Substitutions in a nanobody against an AbiEi antitoxin domain

The target, an AbiEi antitoxin C-terminal domain-containing protein from Coriobacteriia: MITLMTDIEKLRDVALDQYGFVTTAQAEEAGVTRHSLAALARRNRLERVAHGLYRVPQVPETQYGAFMRAVLWTGAPEAALSHDTALDAYEVCDINPTKIHVTVGKDRRISKSGGEGYVLHRQNVDPDQRAWWHGVPIVTLPCAIEQCIVSDVPTYLVRQAIEDGEQKRLLTREEAQILEGELDGRYA

The starting nanobody: QVQLQESGGGLVQAGGSLRLSCAASGTFSRIFVMGWYRQAPGKERELVASISKNRFIAYADSVKGRFTISRDNAKNTVYLQMNSLKPEDTAVYYCAVELSRSRRYGRDYDYWGQGTQVTVSS

Predicted complex (target, then binder):
Amino acid sequence: MITLMTDIEKLRDVALDQYGFVTTAQAEEAGVTRHSLAALARRNRLERVAHGLYRVPQVPETQYGAFMRAVLWTGAPEAALSHDTALDAYEVCDINPTKIHVTVGKDRRISKSGGEGYVLHRQNVDPDQRAWWHGVPIVTLPCAIEQCIVSDVPTYLVRQAIEDGEQKRLLTREEAQILEGELDGRYA
Amino acid sequence: QVQLQESGGGLVQAGGSLRLSCAASGTFSRIFVMGWYRQAPGKERELVASISKNRFIAYADSVKGRFTISRDNAKNTVYLQMNSLKPEDTAVYYCAVELSRSRRYGRDYDYWGQGTQVTVSS
């Protein structure tokens, strides 16, 4: 007798490393058809959370799931948490974003509904400016601070982030000095 | 412990293609990120491409559009398809892996391969 994995078991294997979420593309790579996804969702065996994005209910929810959902929602393999969201994730200033900020590549096109909770930024991020936060792709703190300087995040928040980032050793003294100079350049 | 074995390097003419592979073996539960670095003589080691288990991907600008990273999670193997090779791609290419996200912030790889030489002649 050949032991075969069910479609829900295949989806659970994918979902364990991304807070219960699975994209349609990832499901197809795992051998689960679009038809089977729709059928599982119709039977409440799988939760549709956005176009092309599903959740396996057996995987426990965590506080980080919303951030993984945001980056997966874009469909962009280069997506990363950025800007205000990254400053909040690094816990370096009193910023309270009401939406999740995600950076995708400059040429990325996203035209689907369901992104009301997100702020999408189009910028090519160098590989050395990428990091991980609880398994979610995020930009590095120096990159996030630079992004916030360009996007007009209030000066006092950016200064908090530089100061606290250095205290927490998330920035070197040299990096902090460079970023202070860029922030001061706002007055030019 | 994790051991990384690169293969697929060699000598190729400009405009040609090579496919690098790197298989991970040893004692580990899972590999979160797999990546390729390269180092040319007299230059610093640079990240070429990386791919997470969830297929989040990064490329250096110098290789975007020419190189493609992929992975086979069942085999714990990462691949780098290198097309339209140029003499400036000549380097030792190193495989690197990161096993888990035990730290909140991470760009450091836990294990490195021995490297494989890629030489692109004009």
């Amino acid at each position: 007798m050949i032991t075969l994995m069910t479609d829900i078991e295949k989806l659970r294997d994918v979902a364990l490393d991304q807070y219960g979420f699975v994209t349609t593309a990832q499901a197809e790579e795992a051998g689960v058809t679009r038809h089977s996804l729709a059928a599982l969702a119709r039977r409440n065996r799988l939760e549709r959370v956005a176009h092309g994005l599903y959740r396996v209910p057996q995987v426990p929810e965590t506080q980080y799931g919303a951030f993984m959902r945001a980056v997966l929602w874009t469909g962009a393999p280069e997506a990363a948490l950025s800007h205000d969201t990254a400053l909040d994730a690094y816990e370096v200033c009193d910023i309270n974003p009401t939406k999740i900020h995600v950076t995708v590549g400059k040429d990325r096109r996203i035209s689907k509904s369901g992104g009301e909770g997100y702020v999408l930024h189009r910028q090519n991020v160098d590989p050395d400016q990428r990091a991980w936060w609880h398994g979610v792709p995020i930009v590095t703190l120096p990159c996030a601070i630079e992004q916030c300087i360009v996007s007009d995040v209030p000066t006092y928040l950016v200064r908090q982030a530089i100061e606290d980032g250095e205290q927490k050793r998330l920035l070197t003294r040299e990096e902090a000095q460079i970023l202070e100079g860029e922030l001061d350049g706002r007055y030019a | 412990q994790v051991q990384l074995q690169e293969s697929g390097g060699g000598l190729v003419q400009a405009g040609g293609s090579l496919r690098l592979s790197c298989a991970a073996s040893g004692t580990f539960s899972r590999i979160f990120v797999m990546g390729w670095y390269r180092q040319a003589p007299g230059k610093e080691r640079e990240l070429v491409a990386s791919i997470s288990k969830n297929r989040f991907i990064a490329y250096a600008d110098s290789v975007k559009g020419r190189f493609t990273i992929s992975r086979d999670n069942a085999k714990n193997t990462v691949y780098l398809q290198m097309n339209s090779l140029k003499p400036e791609d000549t380097a030792v290419y190193y495989c690197a892996v990161e096993l888990s996200r035990s730290r909140r912030y991470g760009r450091d790889y836990d294990y490195w391969g021995q490297g494989t030489q890629v030489t692109v002649s004009s």

The site centers on a target strand bearing W132. On one side lie a hydrophobic patch around V71 and P77 and the acidic D17 and E29, all met by the nanobody's CDR2. On the other, CDR3 reaches toward target Y90 and L170. Numbering is sequential along each chain, not an antibody scheme. All structures and outcomes here are predictions, not experimental results.

Each mutant is compared with the baseline, the best design so far. For F32L/V33A/R104I, the prediction is a decline in affinity. In the baseline, CDR1 residues F32 and V33 rest on target W132, and R104 in CDR3 pairs with target E91. The mutant has no reliable pose, but smaller side chains and a lost charge could weaken both contacts.

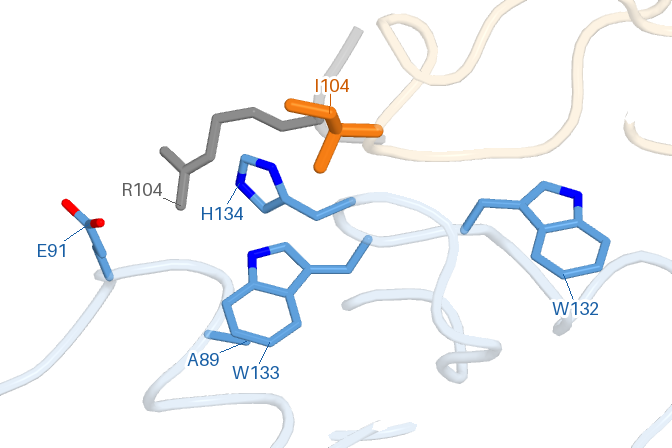
R104I near target E91 and W133, with the old side chain gray, the new one orange and target residues blue. The close-ups each come from a single predicted structure, whose polar contacts are dashed; the description keeps to bonds found in a majority of the models.

For N54G/R104F, modelled affinity falls. N54 in CDR2 hydrogen-bonds to target Q18 and the backbone of D17, which glycine has no side chain to do. Phenylalanine cannot replace the R104 salt bridge, so either loss may matter.

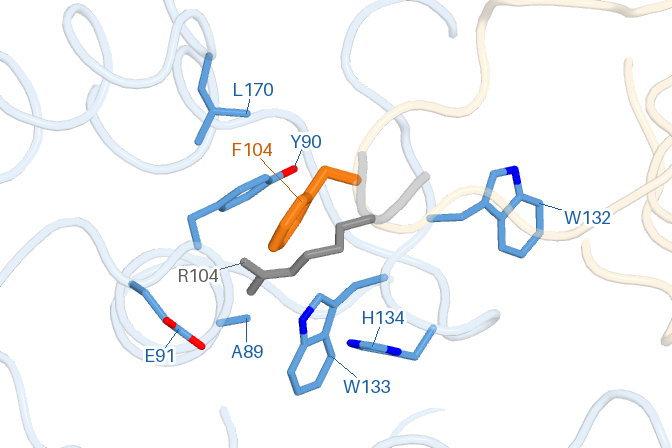
R104F near target Y90, E91 and W133.

F32L/S52D/R55H is predicted to impair binding. In CDR2, S52 lies against target W132 and R55 forms a salt bridge with target E29. The mutant's placement is uncertain, but aspartate would press a charge against the tryptophan, and histidine is mostly neutral.

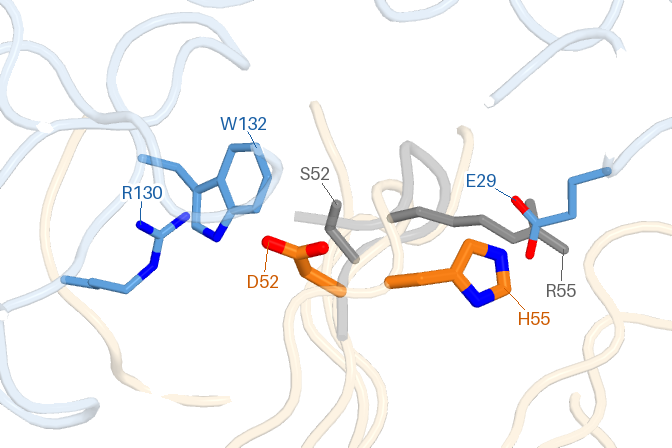
R55H and S52D with target E29, R130 and W132.

With F32G/I57A, the nanobody is expected to bind much less strongly. Glycine removes the ring that covers target W132 and G135, while alanine shortens the CDR2 side chain lying on target P77. Lost packing is a plausible cause.

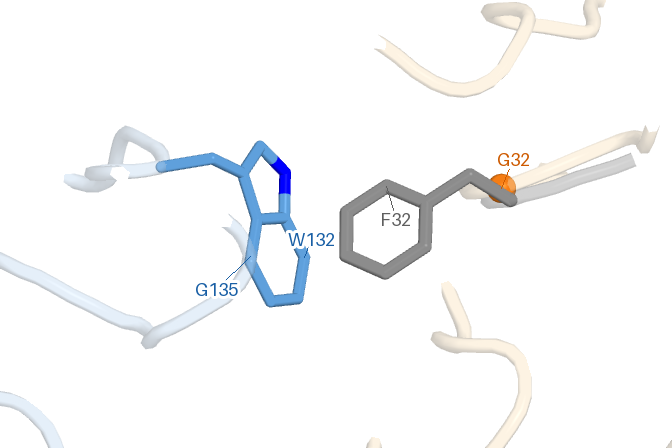
F32G laid onto the baseline pose, with target W132 and G135.

The prediction for I57P/R104T/G106A is a steep decline. Binder I57 and G106 make backbone hydrogen bonds to target P77 and W132, respectively. Proline lacks an amide hydrogen and alanine restricts backbone angles, so both bonds may suffer, along with the R104 salt bridge.

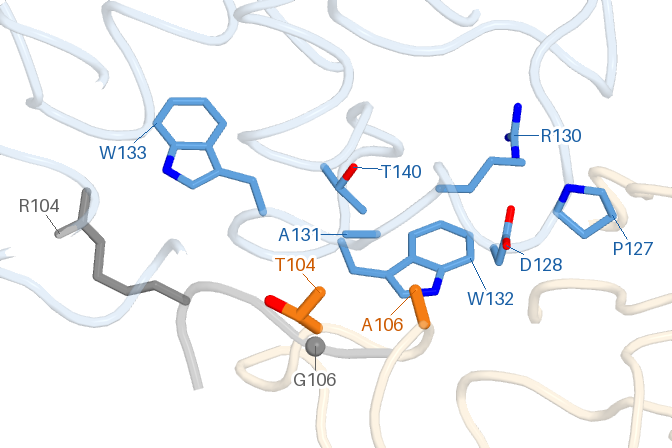
R104T and G106A laid onto the baseline pose, near target R130, W132 and W133.

For S52T/R55D, computed affinity falls sharply. Aspartate puts a negative charge where arginine paired with target E29, likely turning attraction into repulsion. Threonine may also crowd target W132.

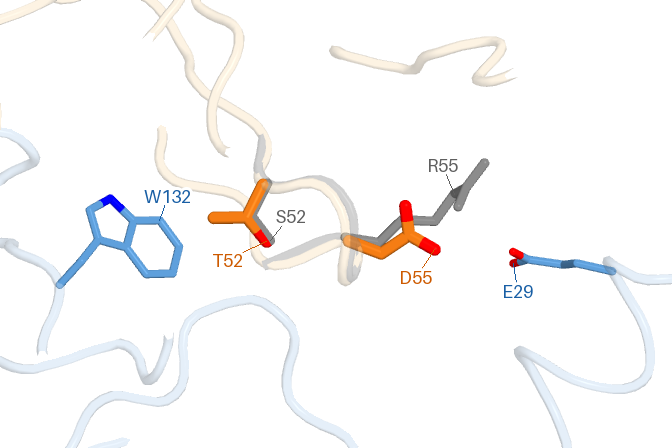
R55D and S52T laid onto the baseline pose, with target E29 and W132.

F56M/R101H is predicted to weaken binding. F56 in CDR2 nestles among target M68, V71, L72, P77, W132 and P137, and flexible methionine may fill this pocket less well than a flat ring. Histidine also alters the CDR3 side chain resting on target G135.

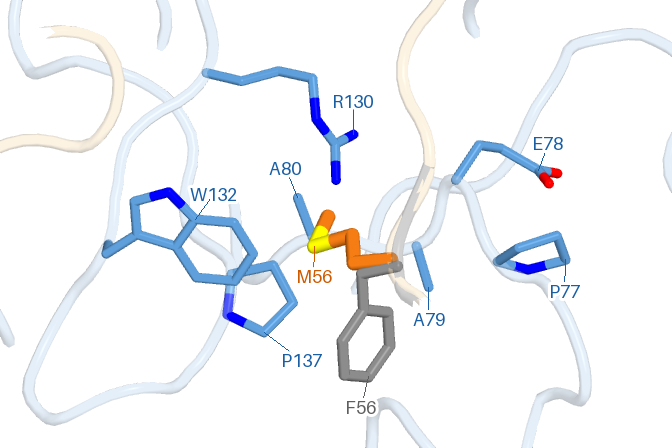
F56M laid onto the baseline pose, near target P77, W132 and P137.

With F56S/Y105F, binding is expected to be far weaker. Small, polar serine would leave the hydrophobic pocket mostly empty. In CDR3, phenylalanine lacks the hydroxyl of Y105, a residue that hydrogen-bonds to the target backbone at A89 and Y90.

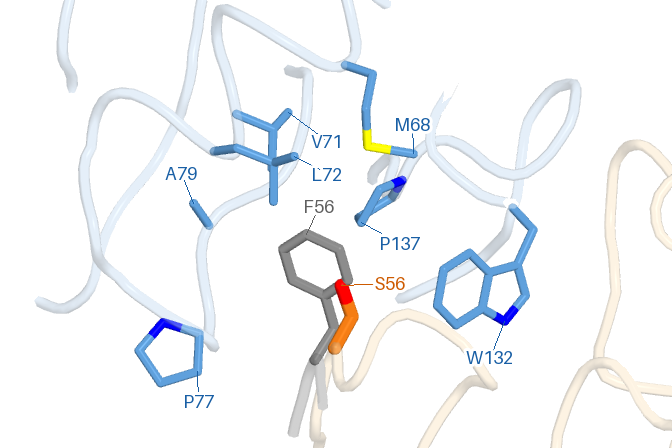
F56S among target M68, V71, L72 and W132.

R30K/R55E/R101N brings a large predicted decline. Lysine keeps the charge with which R30 in CDR1 meets target D17, but glutamate would face the like-charged target E29, and asparagine shortens the side chain on target G135. Charge reversal is a suspect again, though no dependable pose confirms it.

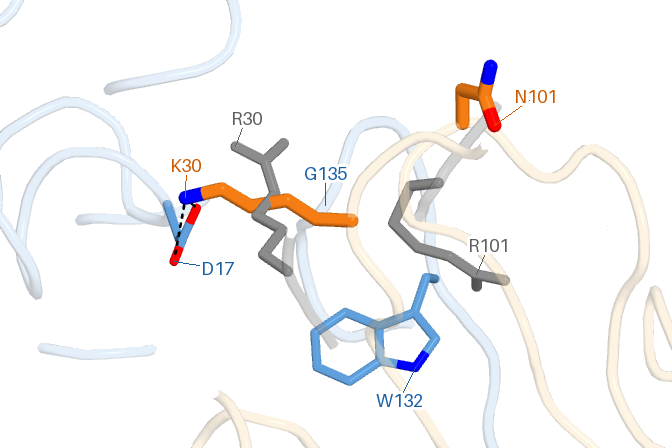
R101N and R30K with target D17, W132 and G135.

For R30K/I57T/Y59H, modelled affinity rises greatly, and this mutant becomes the baseline. K30 retains the salt bridge to target D17. T57 keeps the backbone bond to target P77 but gives up packing on it, and H59, like the tyrosine, only grazes target P127. Elsewhere, framework K64 gains a hydrogen bond to target N124, while R104 loses target E91 and Y105 loses target Y90. These contacts do not readily explain so large a gain.

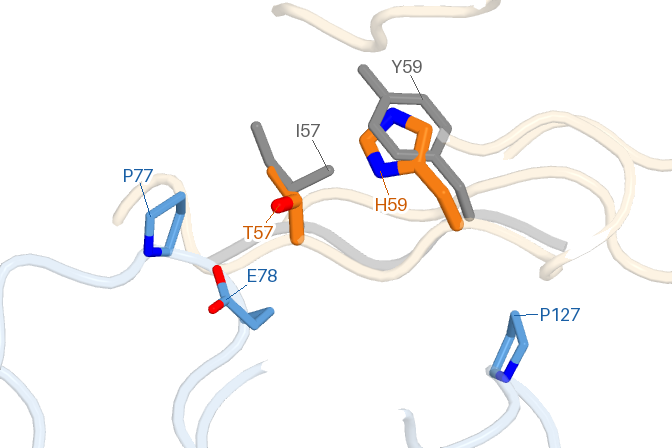
I57T and Y59H with target P77, E78 and P127.

F56I/T57I is predicted to impair binding severely. Isoleucine is hydrophobic, but its branched shape may fit the F56 pocket poorly. The mutant also undoes the threonine beside target P77, so the two effects cannot be separated.

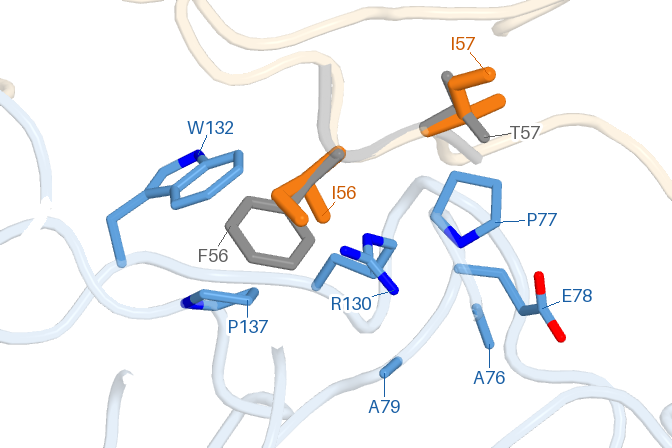
F56I and T57I laid onto the baseline pose, near target P77, R130 and W132.

With S102Y/Y105R, the nanobody is expected to bind more strongly, and both CDR3 substitutions are kept. S102 only brushed target W132, whereas tyrosine lies against target H134. Y105 had little remaining contact, whereas arginine forms a salt bridge with target E175 and a hydrogen bond to the backbone of L170. Binder R103 also gains a backbone bond to target W132, and R104 settles on target L170. The loop appears better anchored overall.

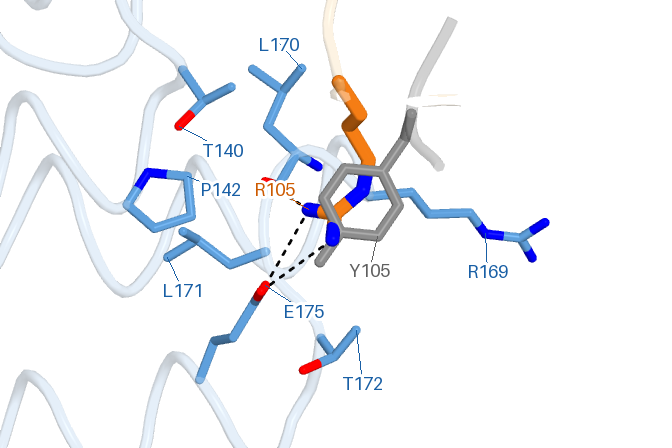
Y105R near target L170, T172 and E175.

The prediction for F56V/A58G is a steep drop in affinity. Valine offers the pocket much less surface than phenylalanine, and glycine removes the CDR2 methyl group touching target P127. Both probably loosen the packing.

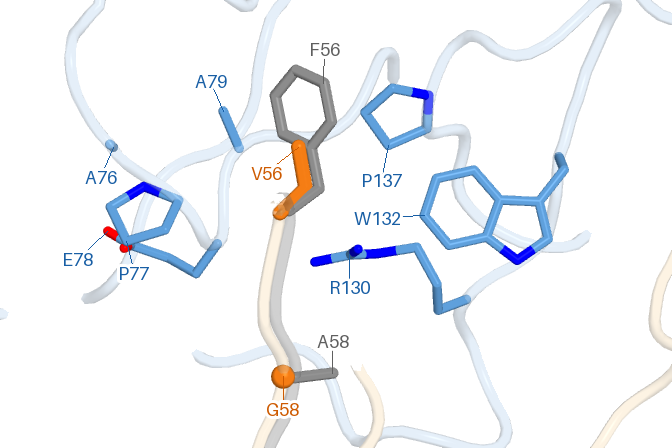
F56V and A58G laid onto the baseline pose, near target P77, R130 and W132.

For F32T/F56L, computed affinity falls a long way. Both binder rings that contact target W132 disappear together. No trustworthy pose emerges, but smaller, nonaromatic side chains would likely cover it less well.

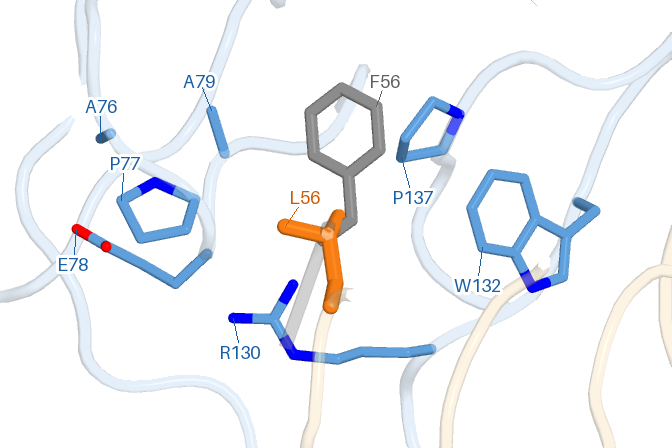
F56L near target P77, W132 and P137.

F56W/A58T/R104A is predicted to weaken binding greatly. Tryptophan is aromatic but may be too large for the pocket. Threonine adds bulk against target P127, and alanine removes most of the side chain on target L170, so size alone at position 56 is not established as the cause.

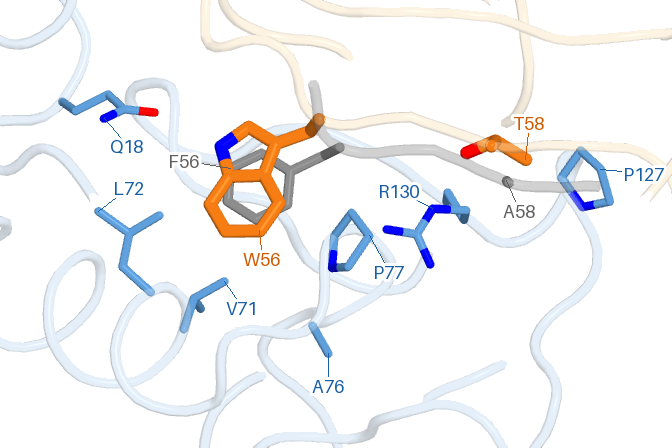
F56W and A58T near target V71, L72, P77 and P127.

With F56I/G106N, binding is expected to be much weaker. G106 now makes only glancing contact with target D128 and T140, though asparagine could restrict the loop. Isoleucine at 56 has now fared badly with two different partners, which points toward the missing ring.

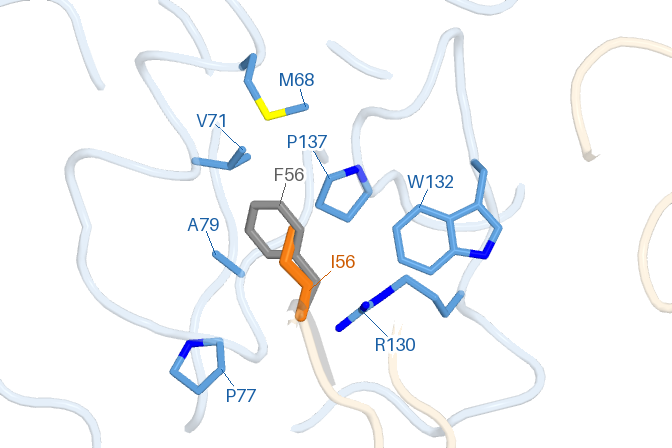
F56I laid onto the baseline pose, among target M68, V71, P77 and W132.

Y102N/R104L brings a predicted improvement and is kept. Asparagine trades packing on target H134 for a hydrogen bond to its backbone. Where arginine rested only on target L170, leucine also reaches Y90 and W133, a patch that plausibly suits a nonpolar side chain. Earlier hydrophobic substitutions at 104 came with other changes, and while arginine still paired with target E91, so context may matter.

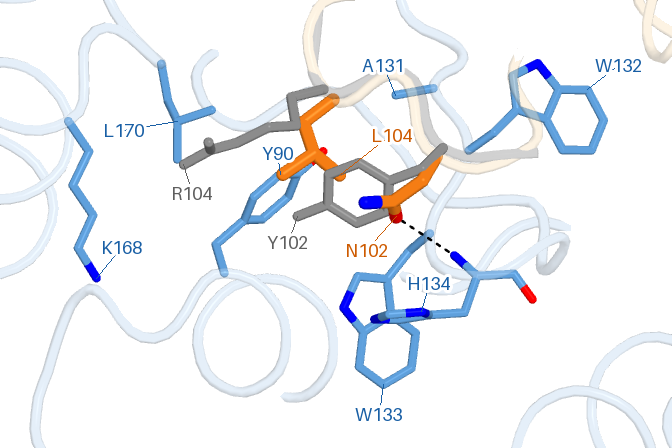
R104L and Y102N with target Y90, W133, H134 and L170.

This mutant is the best overall, with a confidently modelled interface and much stronger predicted binding than the start. It carries R30K/I57T/Y59H/S102N/R104L/Y105R: QVQLQESGGGLVQAGGSLRLSCAASGTFSKIFVMGWYRQAPGKERELVASISKNRFTAHADSVKGRFTISRDNAKNTVYLQMNSLKPEDTAVYYCAVELSRNRLRGRDYDYWGQGTQVTVSS

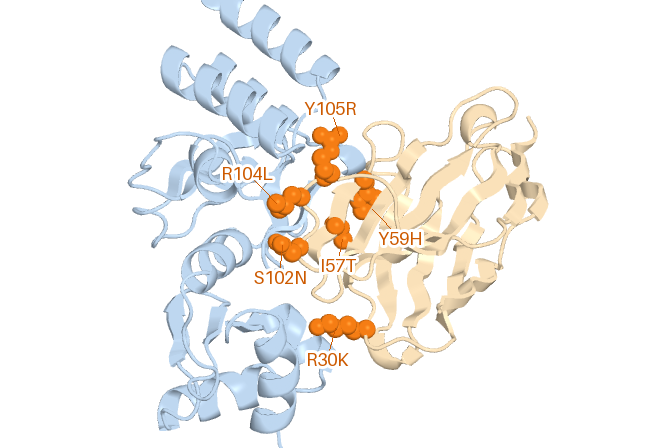
The final complex, with the target pale blue, the binder pale orange and side chains that differ from the start as orange spheres.

The predictions favor a binder that surrounds target W132 with F32, V33, a small S52 and F56, the last filling the neighboring hydrophobic pocket. They favor positive K53 and R55 facing target D17 and E29, N54 bonding to target Q18, and T57 pairing with the backbone of target P77. In CDR3, they favor backbone bonds to the target's W132 to G135 stretch, leucine at 104 on the hydrophobic patch, and arginine at 105 reaching target E175. They argue against replacing F32 or F56, placing an acid at 55, or resizing S52 or A58. Because every mutant combines substitutions, these preferences remain inferences, firmest for phenylalanine at 56, where the evidence repeats most.